A phenylalanine on one of the target's helices is the landmark of this site, in a hydrophobic patch beside the exposed edge of a β-strand. The target is 4a-hydroxytetrahydrobiopterin dehydratase from Candidatus Saccharibacteria, and the binder is a 64-residue minibinder.

Target sequence: MADEPTRYEALAGDALKTAVASLNVGWSALPGRGLVRVVETPGFDEGFDLVGKIVQAARRHNHHPEITLRYGEVEIALTTHEAGGITDADVRLARELDGLIAGSLADQS

Starting design: RKYGFEITIELDGNGIFIYIYPAEDEEADEETYEENKRSLIKFAKEFGLDVEELLKQMEKAYNA

Co-folded model of the target and the binder:
Amino acid sequence: MADEPTRYEALAGDALKTAVASLNVGWSALPGRGLVRVVETPGFDEGFDLVGKIVQAARRHNHHPEITLRYGEVEIALTTHEAGGITDADVRLARELDGLIAGSLADQS
Amino acid sequence: RKYGFEITIELDGNGIFIYIYPAEDEEADEETYEENKRSLIKFAKEFGLDVEELLKQMEKAYNA
Repeated sequence: MADEPTRYEALAGDALKTAVASLNVGWSALPGRGLVRVVETPGFDEGFDLVGKIVQAARRHNHHPEITLRYGEVEIALTTHEAGGITDADVRLARELDGLIAGSLADQS
Repeated sequence: RKYGFEITIELDGNGIFIYIYPAEDEEADEETYEENKRSLIKFAKEFGLDVEELLKQMEKAYNA
């Protein structure tokens, strides 16, 4: 009864819709994939630099995204495997990633 | 033909695992290869990863 994993419940319906709406417009909730965002980058240096920031945020959350680095972009996918879908843990990390990405863009000005 | 790269980064606790594959729909040239290589080395050094093993994966994907 007192197990903490009960917080793994996947979001659905209005709760999921509201959560996604609270995030950067670049996030999509894709069935079977989770929360997915593709960030365009000018080159591989910027891509790897972003990946490094994502890794450090994931470590702080003890929650690990799937990250794919491609020519000119970084794809981030967040899901909670135990819950079979998107949970509050995914959304919380996505919000921190939004701040990291936005902060990186602001530093260029 | 030389291909672009798709690099998957998986995290497990404090572990970082990198897998490098050819990107089917993307072309690559030596300039792109060298850029990606330089960036990978920088990242690997920052996180204490095995640079030589990653470079072997990169060469294999480039020459796939």

That landmark is Phe48. The binder's first strand pairs with the target's edge strand, with Ile7 and Ile9 making backbone hydrogen bonds to Leu69 and Ile67. Its first helix covers the target's Phe44, Phe48, Val51 and Val55. All structures and binding changes here are computed, not measured.

Trial 1 changes the binder's Thr8 to Ile, Thr32 to Glu and Ser39 to Gly. The threonines only graze the target, while Ser39 rests on the target's Phe44 and Phe48 and hydrogen-bonds to Asp45. Next to the starting design, this variant is predicted to bind better, so all three mutations stay. Gly39 gives up the hydrogen bonds, but Glu32 settles against the target's Phe44 and Tyr71, and the binder's Phe5 and Ile7 also reach Phe44. Removing the serine side chain may let the helix sit closer.

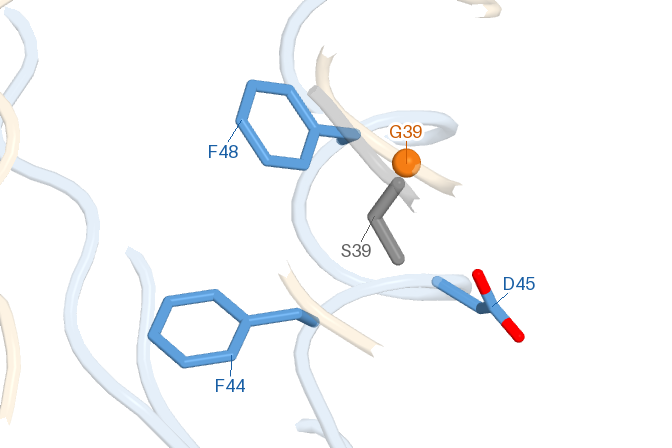
Ser39 to Gly beside the target's Phe44, Asp45 and Phe48, with the old side chain gray, the new one orange and target residues blue. Only one of the repeated predictions is pictured each time, with dashes for its possible hydrogen bonds; the discussion ignores those that don't recur across predictions.

Trial 2 makes Glu10 to Thr, Tyr21 to Lys and Asn36 to Ala. Glu10 is near the target's like-charged Glu66, Tyr21 has no lasting contact, and Asn36 leans on the target's Phe44. The way I see the prediction, this is a non-event for binding, and nothing is kept. Thr10 lies against Glu66 and Ala36 still meets Phe44, so the asparagine's amide seems dispensable.

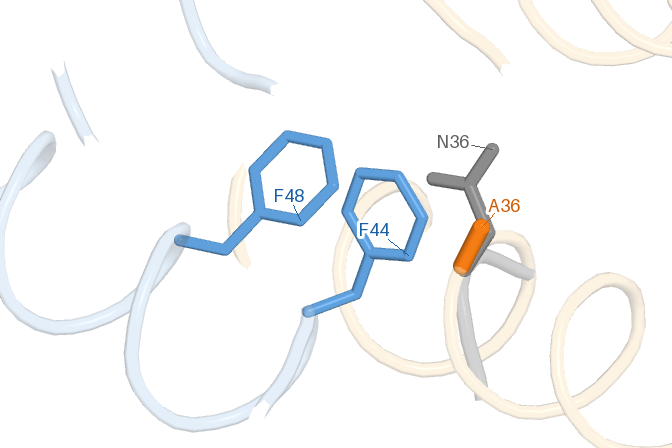
Asn36 to Ala near the target's Phe44 and Phe48.

Trial 3 brings Ile8 to Leu, Leu40 to Phe and Lys42 to Arg. Ile8 brushes the target's edge strand, Leu40 sits on its Phe48, and Lys42 forms a salt bridge with its Asp49. These changes sharply decrease the binder's predicted affinity and are dropped. Phe40 still touches Phe48 and Arg42 adds a bridge to Asp45, but the binder's Phe5 and Ile7 leave Phe44. A bulky ring at 40 may disturb how the helix seats.

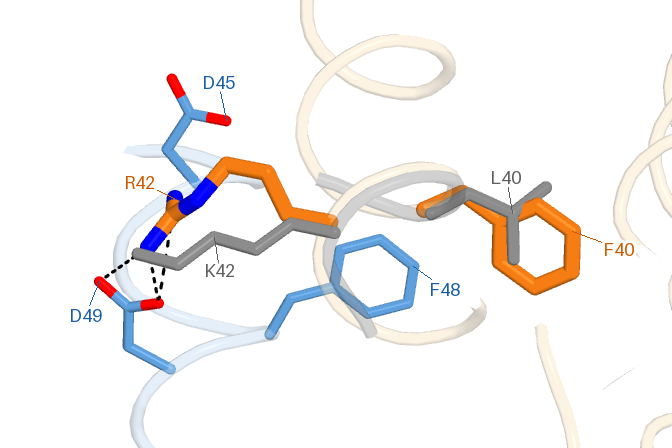
Lys42 to Arg and Leu40 to Phe with the target's Asp45, Phe48 and Asp49.

Trial 4 tries Leu11 to Tyr, Glu35 to Leu and Leu40 to Ile. Leu11 touches the target's Val55 and His64, Glu35 hydrogen-bonds to the backbone of its Phe44, and Leu40 contacts its Phe48. Next to the best design so far, the variant is modelled to bind far worse and is discarded. Tyr11 gains Ala58 and a backbone hydrogen bond to His64, and Ile40 keeps Phe48, but Leu35 loses the target. That lost anchor may matter, though position 40 has now changed in two large losses.

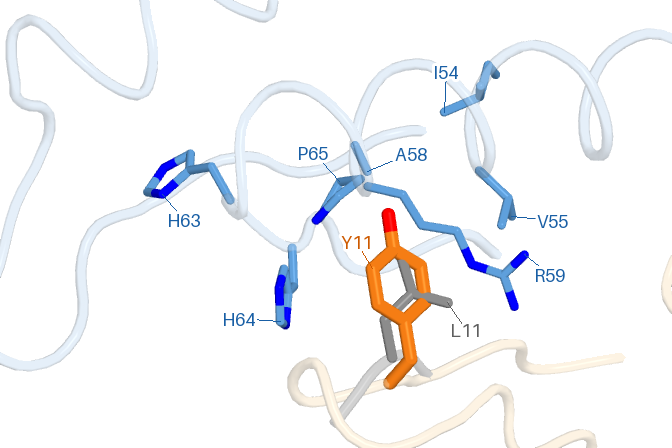
Leu11 to Tyr among the target's Val55, Ala58 and His64.

Trial 5 combines Gly15 to Ala, Glu32 to Ile, Glu35 to Ser and Asn36 to Ala. Gly15 makes no steady contact, and the others surround the target's Phe44. I read this as a wash for predicted binding, so the design stays put. Ile32 still covers the target's Phe44 and Tyr71, suggesting that this spot needs no charge. Ser35 makes only glancing contact, so Glu35's hydrogen bond is not essential in this combination.

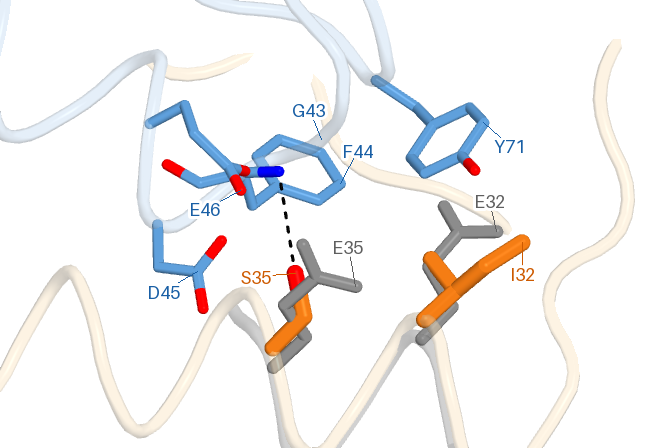
Glu35 to Ser and Glu32 to Ile around the target's Phe44, Asp45 and Tyr71.

Trial 6 makes Arg1 to His, Phe5 to Val and Ala23 to Met. Of these, only Phe5 has a steady partner, the target's Phe44. Together the mutations increase computed affinity, and they are carried forward. Val5 and Ile7 fall away from Phe44, but Met23 reaches from a loop onto the target's Arg70, and the binder's Glu35 adds a hydrogen bond to the backbone of Asp45. Methionine's flexible, greasy chain plausibly suits the arginine's aliphatic stem.

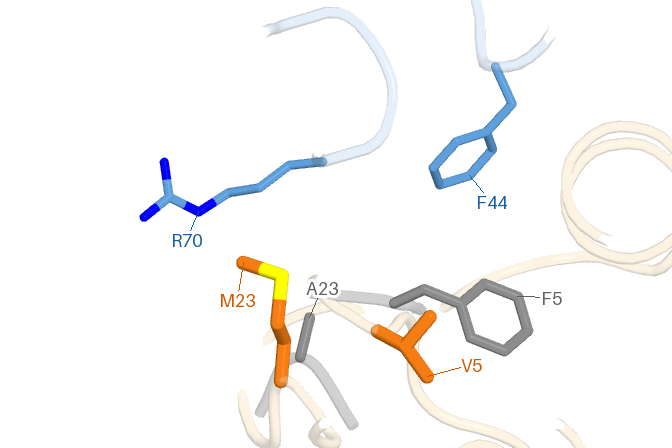
Phe5 to Val and Ala23 to Met near the target's Phe44 and Arg70.

Trial 7 changes Ile7 to Tyr, Met23 to Ser and Phe47 to Ile. Ile7 contacts the target's Phe48 and Leu69, Met23 its Arg70, and Phe47 its Gly52, Val55 and Gln56. This variant is expected to bind far worse than the best design so far and is set aside. Tyr7 adds Phe44, but Ser23 loses Arg70, Ile47 keeps only Val55, and the binder's Ile9 leaves Val51. Crowding at 7 and thinner coverage elsewhere could both contribute.

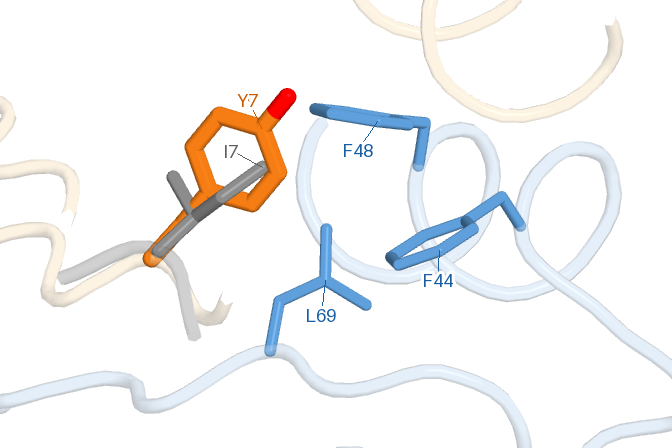
Ile7 to Tyr beside the target's Phe44, Phe48 and Leu69.

Trial 8 introduces Tyr3 to Lys, Glu10 to Thr, Asn14 to Asp and Tyr19 to Lys. Neither tyrosine holds the target, Glu10 faces its Glu66, and Asn14 makes a backbone hydrogen bond with its Arg59. I count a gain for predicted binding, and all four are kept. Thr10 and Ile8 now lie against Glu66, and Asp14 retains the bond to Arg59. Better charge matching is a reasonable guess, although Thr10 brought no net gain in trial 2.

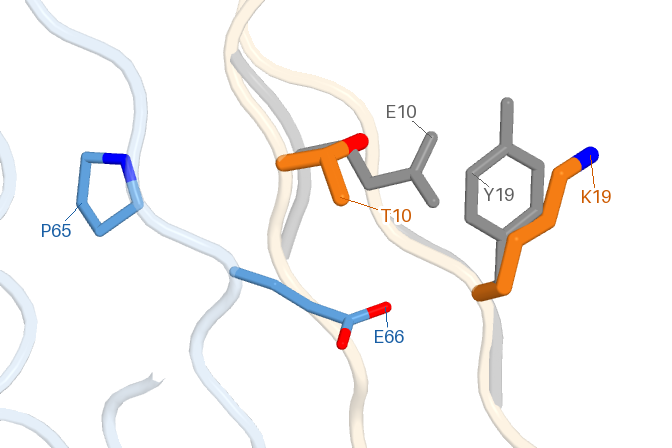
Glu10 to Thr and Tyr19 to Lys, shown with the target's Pro65 and Glu66.

Trial 9 makes Ile7 to Leu, Asp14 to Trp, Glu32 to Pro and Asn36 to Met. Ile7 sits on the target's Phe48 and Leu69, Asp14 bonds to its Arg59, and the other two touch its Phe44. The set lowers modelled affinity and is not kept. Leu7 and Met36 preserve their contacts, but Trp14 lets go of Arg59 and Pro32 of Phe44. Proline may also strain the binder's helix.

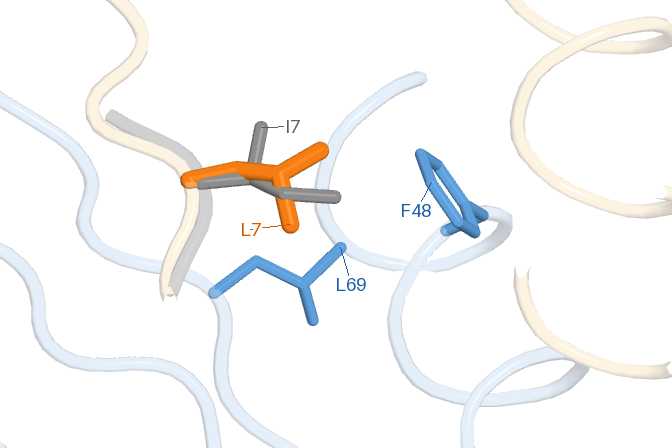
Ile7 to Leu against the target's Phe48 and Leu69.

Trial 10 has Gly4 to Ala, Ile9 to Phe and Asn36 to Ala. Gly4 has no steady partner, Ile9 touches the target's Val51 and Ile67, and Asn36 its Phe44. Compared with the best design so far, the variant is predicted to bind better and takes its place. Phe9 keeps the strand pairing and extends to the target's Phe48 and Leu69, apparently filling the groove between helix and strand. It is my leading explanation, since Ala36 appeared in two neutral trials, but it is not tested alone.

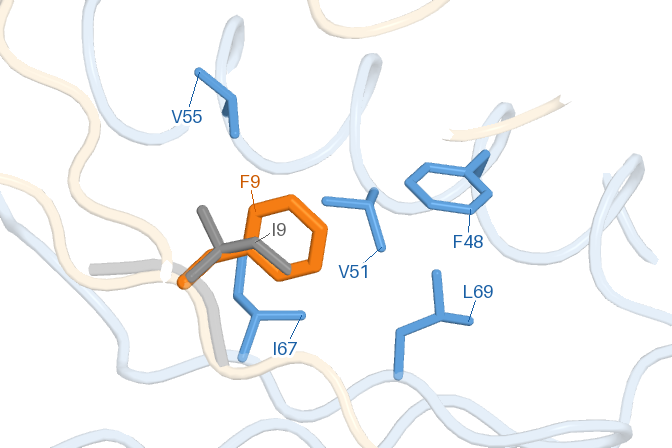
Ile9 to Phe among the target's Phe48, Val51, Ile67 and Leu69.

Trial 11 changes Asp14 to Asn, Phe43 to Asn and the binder's Glu46 to Asp. Asp14 bonds to the target's Arg59, Phe43 covers its Phe48, Val51 and Gly52, and Glu46 skims its Gln56. I read a loss for computed binding, so the mutations go. Asn14 keeps its bond, but Asn43 retains only Phe48, and the binder's Leu40 and Lys42 lose their partners. A small polar side chain probably covers this hydrophobic patch poorly.

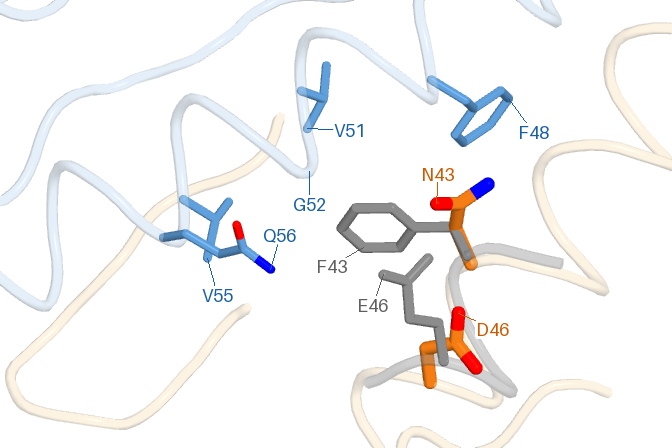
Phe43 to Asn and Glu46 to Asp facing the target's Phe48, Val51, Gly52 and Gln56.

Trial 12 tries Lys42 to Ile, Phe43 to Leu and Phe47 to Gln. Lys42 pairs with the target's Asp49, while the two rings span its helix from Phe48 to Arg59. Predicted affinity falls, and the variant is dropped. The salt bridge disappears, Leu43 misses Gly52, and Gln47 trades its packing for a hydrogen bond to Arg59. Glycine leaves a flat spot on a helix, which aromatic rings likely cover better.

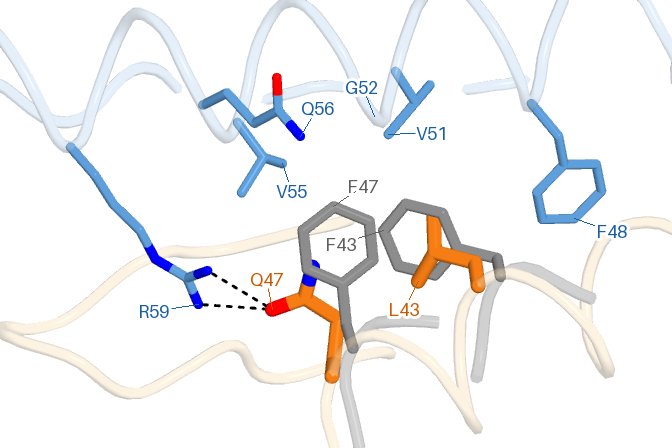
Phe43 to Leu and Phe47 to Gln along the target's helix from Phe48 to Arg59.

Trial 13 makes Glu6 to Ser, Ile16 to Val and Ala36 to Gly. Glu6 touches the target's Thr68 and forms a salt bridge with its Arg70, Ile16 meets its Val55, and Ala36 its Phe44. The variant is modelled to bind about as well as the best design so far, which stands. Ser6 hydrogen-bonds to Arg70, Val16 and Gly36 recede, and the binder's Ile7 regains Phe44. These positions look forgiving.

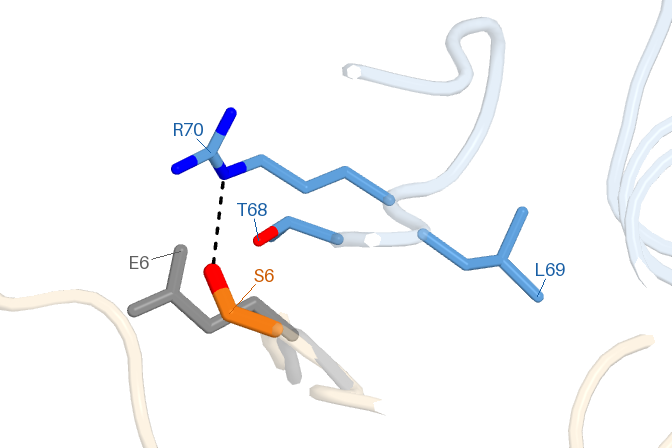
Glu6 to Ser near the target's Thr68, Leu69 and Arg70.

Trial 14 brings Phe9 to Met, Leu11 to Ile and Met23 to Tyr. Phe9 occupies the target's groove, Leu11 touches its Val55 and His64, and Met23 its Arg70. To me this is a loss for predicted binding, and nothing carries over. Tyr23 keeps Arg70, Ile11 swaps His64 for Pro65 and Ile67, and Met9 no longer packs against Ile67 or Leu69. The groove seems to prefer a broad ring.

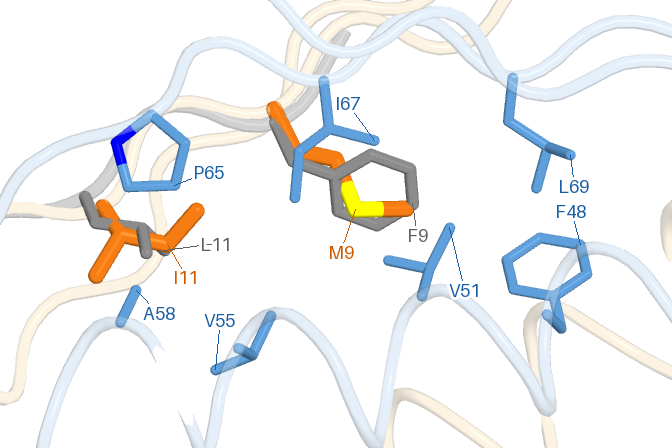
Phe9 to Met and Leu11 to Ile with the target's Phe48, Val51, Val55, Ile67 and Leu69.

Trial 15 changes Glu35 to Asp, Lys42 to His and Phe43 to Tyr. Glu35 bonds to the target's backbone at Phe44 and Asp45, Lys42 pairs with its Asp49, and Phe43 covers its Phe48, Val51 and Gly52. Expected affinity decreases, so these are left behind. Asp35 keeps the hydrogen bonds with less packing, and Tyr43 keeps its partners, but His42 loses the salt bridge. That loss, or burying a hydroxyl at 43, could be responsible.

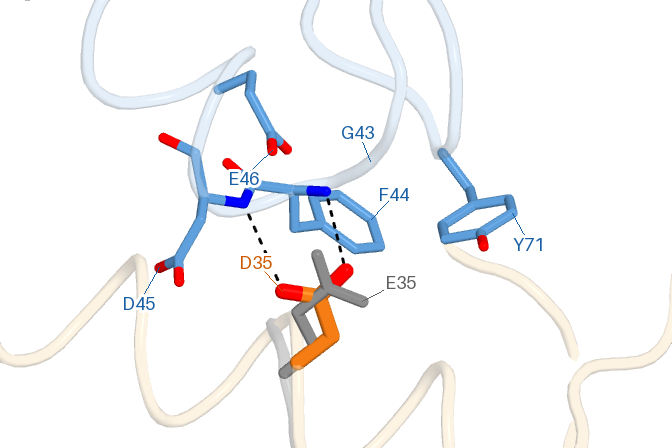
Glu35 to Asp beside the target's Gly43, Phe44 and Asp45.

Trial 16 combines Ile7 to Tyr, Phe9 to Asp, Ile16 to Leu and Phe43 to Trp. Ile7 and Phe9 pair with the target's strand and join Phe43 around its Phe48, while Ile16 touches its Val55. Against the best design so far, predicted binding is far worse, and the variant is discarded. The binder shifts: Tyr7 loses contact, Asp9 forms a salt bridge with the target's Arg59, and the binder's Phe17 takes over pairing with Ile67. Most likely the hydrophobic groove cannot accommodate a charge.

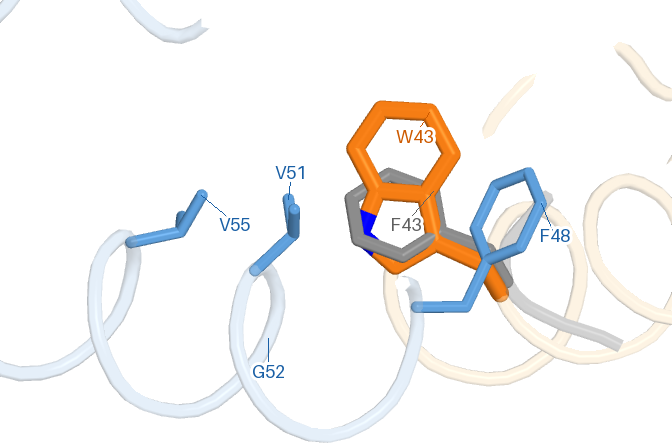
Phe43 to Trp near the target's Phe48, Val51, Gly52 and Val55.

Trial 17 makes Val5 to Ile, Met23 to Ile and Glu35 to Lys. Val5 grazes the target, Met23 lies on its Arg70, and Glu35 bonds to its backbone despite the acidic Asp45 and Glu46 nearby. I see a loss for modelled binding, so none is kept. Ile5 reaches the target's Phe44, but Ile23 nearly leaves Arg70, Lys35 lacks the backbone bonds, and the binder's Lys42 loses Asp49. These losses seem to outweigh any benefit of a positive charge near the acids.

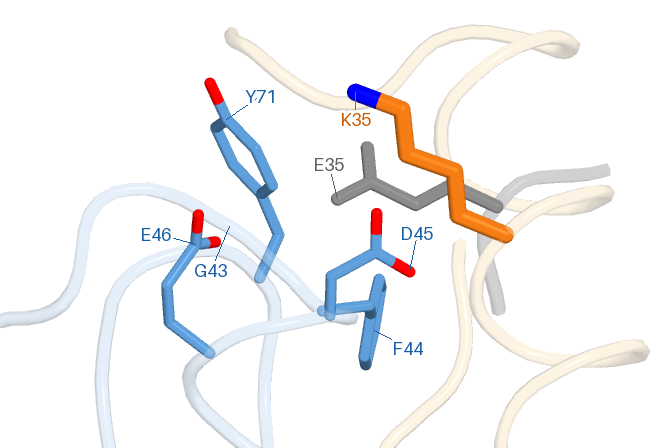
Glu35 to Lys near the target's Phe44, Asp45 and Glu46.

The best design overall comes from trial 10 and carries the mutations of trials 1, 6, 8 and 10. It is predicted to bind far better than the start, with a confidently modelled interface.

Final design: HKKAVEIIFTLDGDGIFIKIYPMEDEEADEEEYEEAKRGLIKFAKEFGLDVEELLKQMEKAYNA

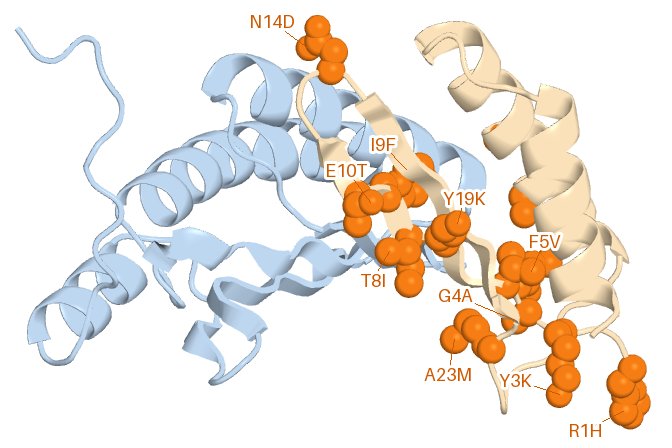
The final complex, with the target pale blue, the binder pale orange and side chains that differ from the start as orange spheres.

Since mutations always come in groups, the preferences at individual positions are inferences. The predictions favor a binder strand paired with the target's Ile67 and Leu69, backed by hydrophobic side chains around its Phe48, Val51 and Val55. On the binder, that means Ile7, Phe9 and Leu11 on the strand, and Leu40, Phe43 and Phe47 on the helix, with Gly39 leaving room.

At the rim, they favor the binder's Lys42 opposite Asp49, Asp14 by Arg59, Met23 on Arg70 and a neutral residue at 10 facing Glu66. Glu35 suits the target's backbone at Phe44 and Asp45, though serine is tolerated. Positions 6, 16 and 36 accept smaller side chains, and 32 accepts isoleucine. The things to avoid are a charge in the groove at 9, tyrosine at 7, replacing Leu40, and giving up the plain phenyl rings at 43 and 47.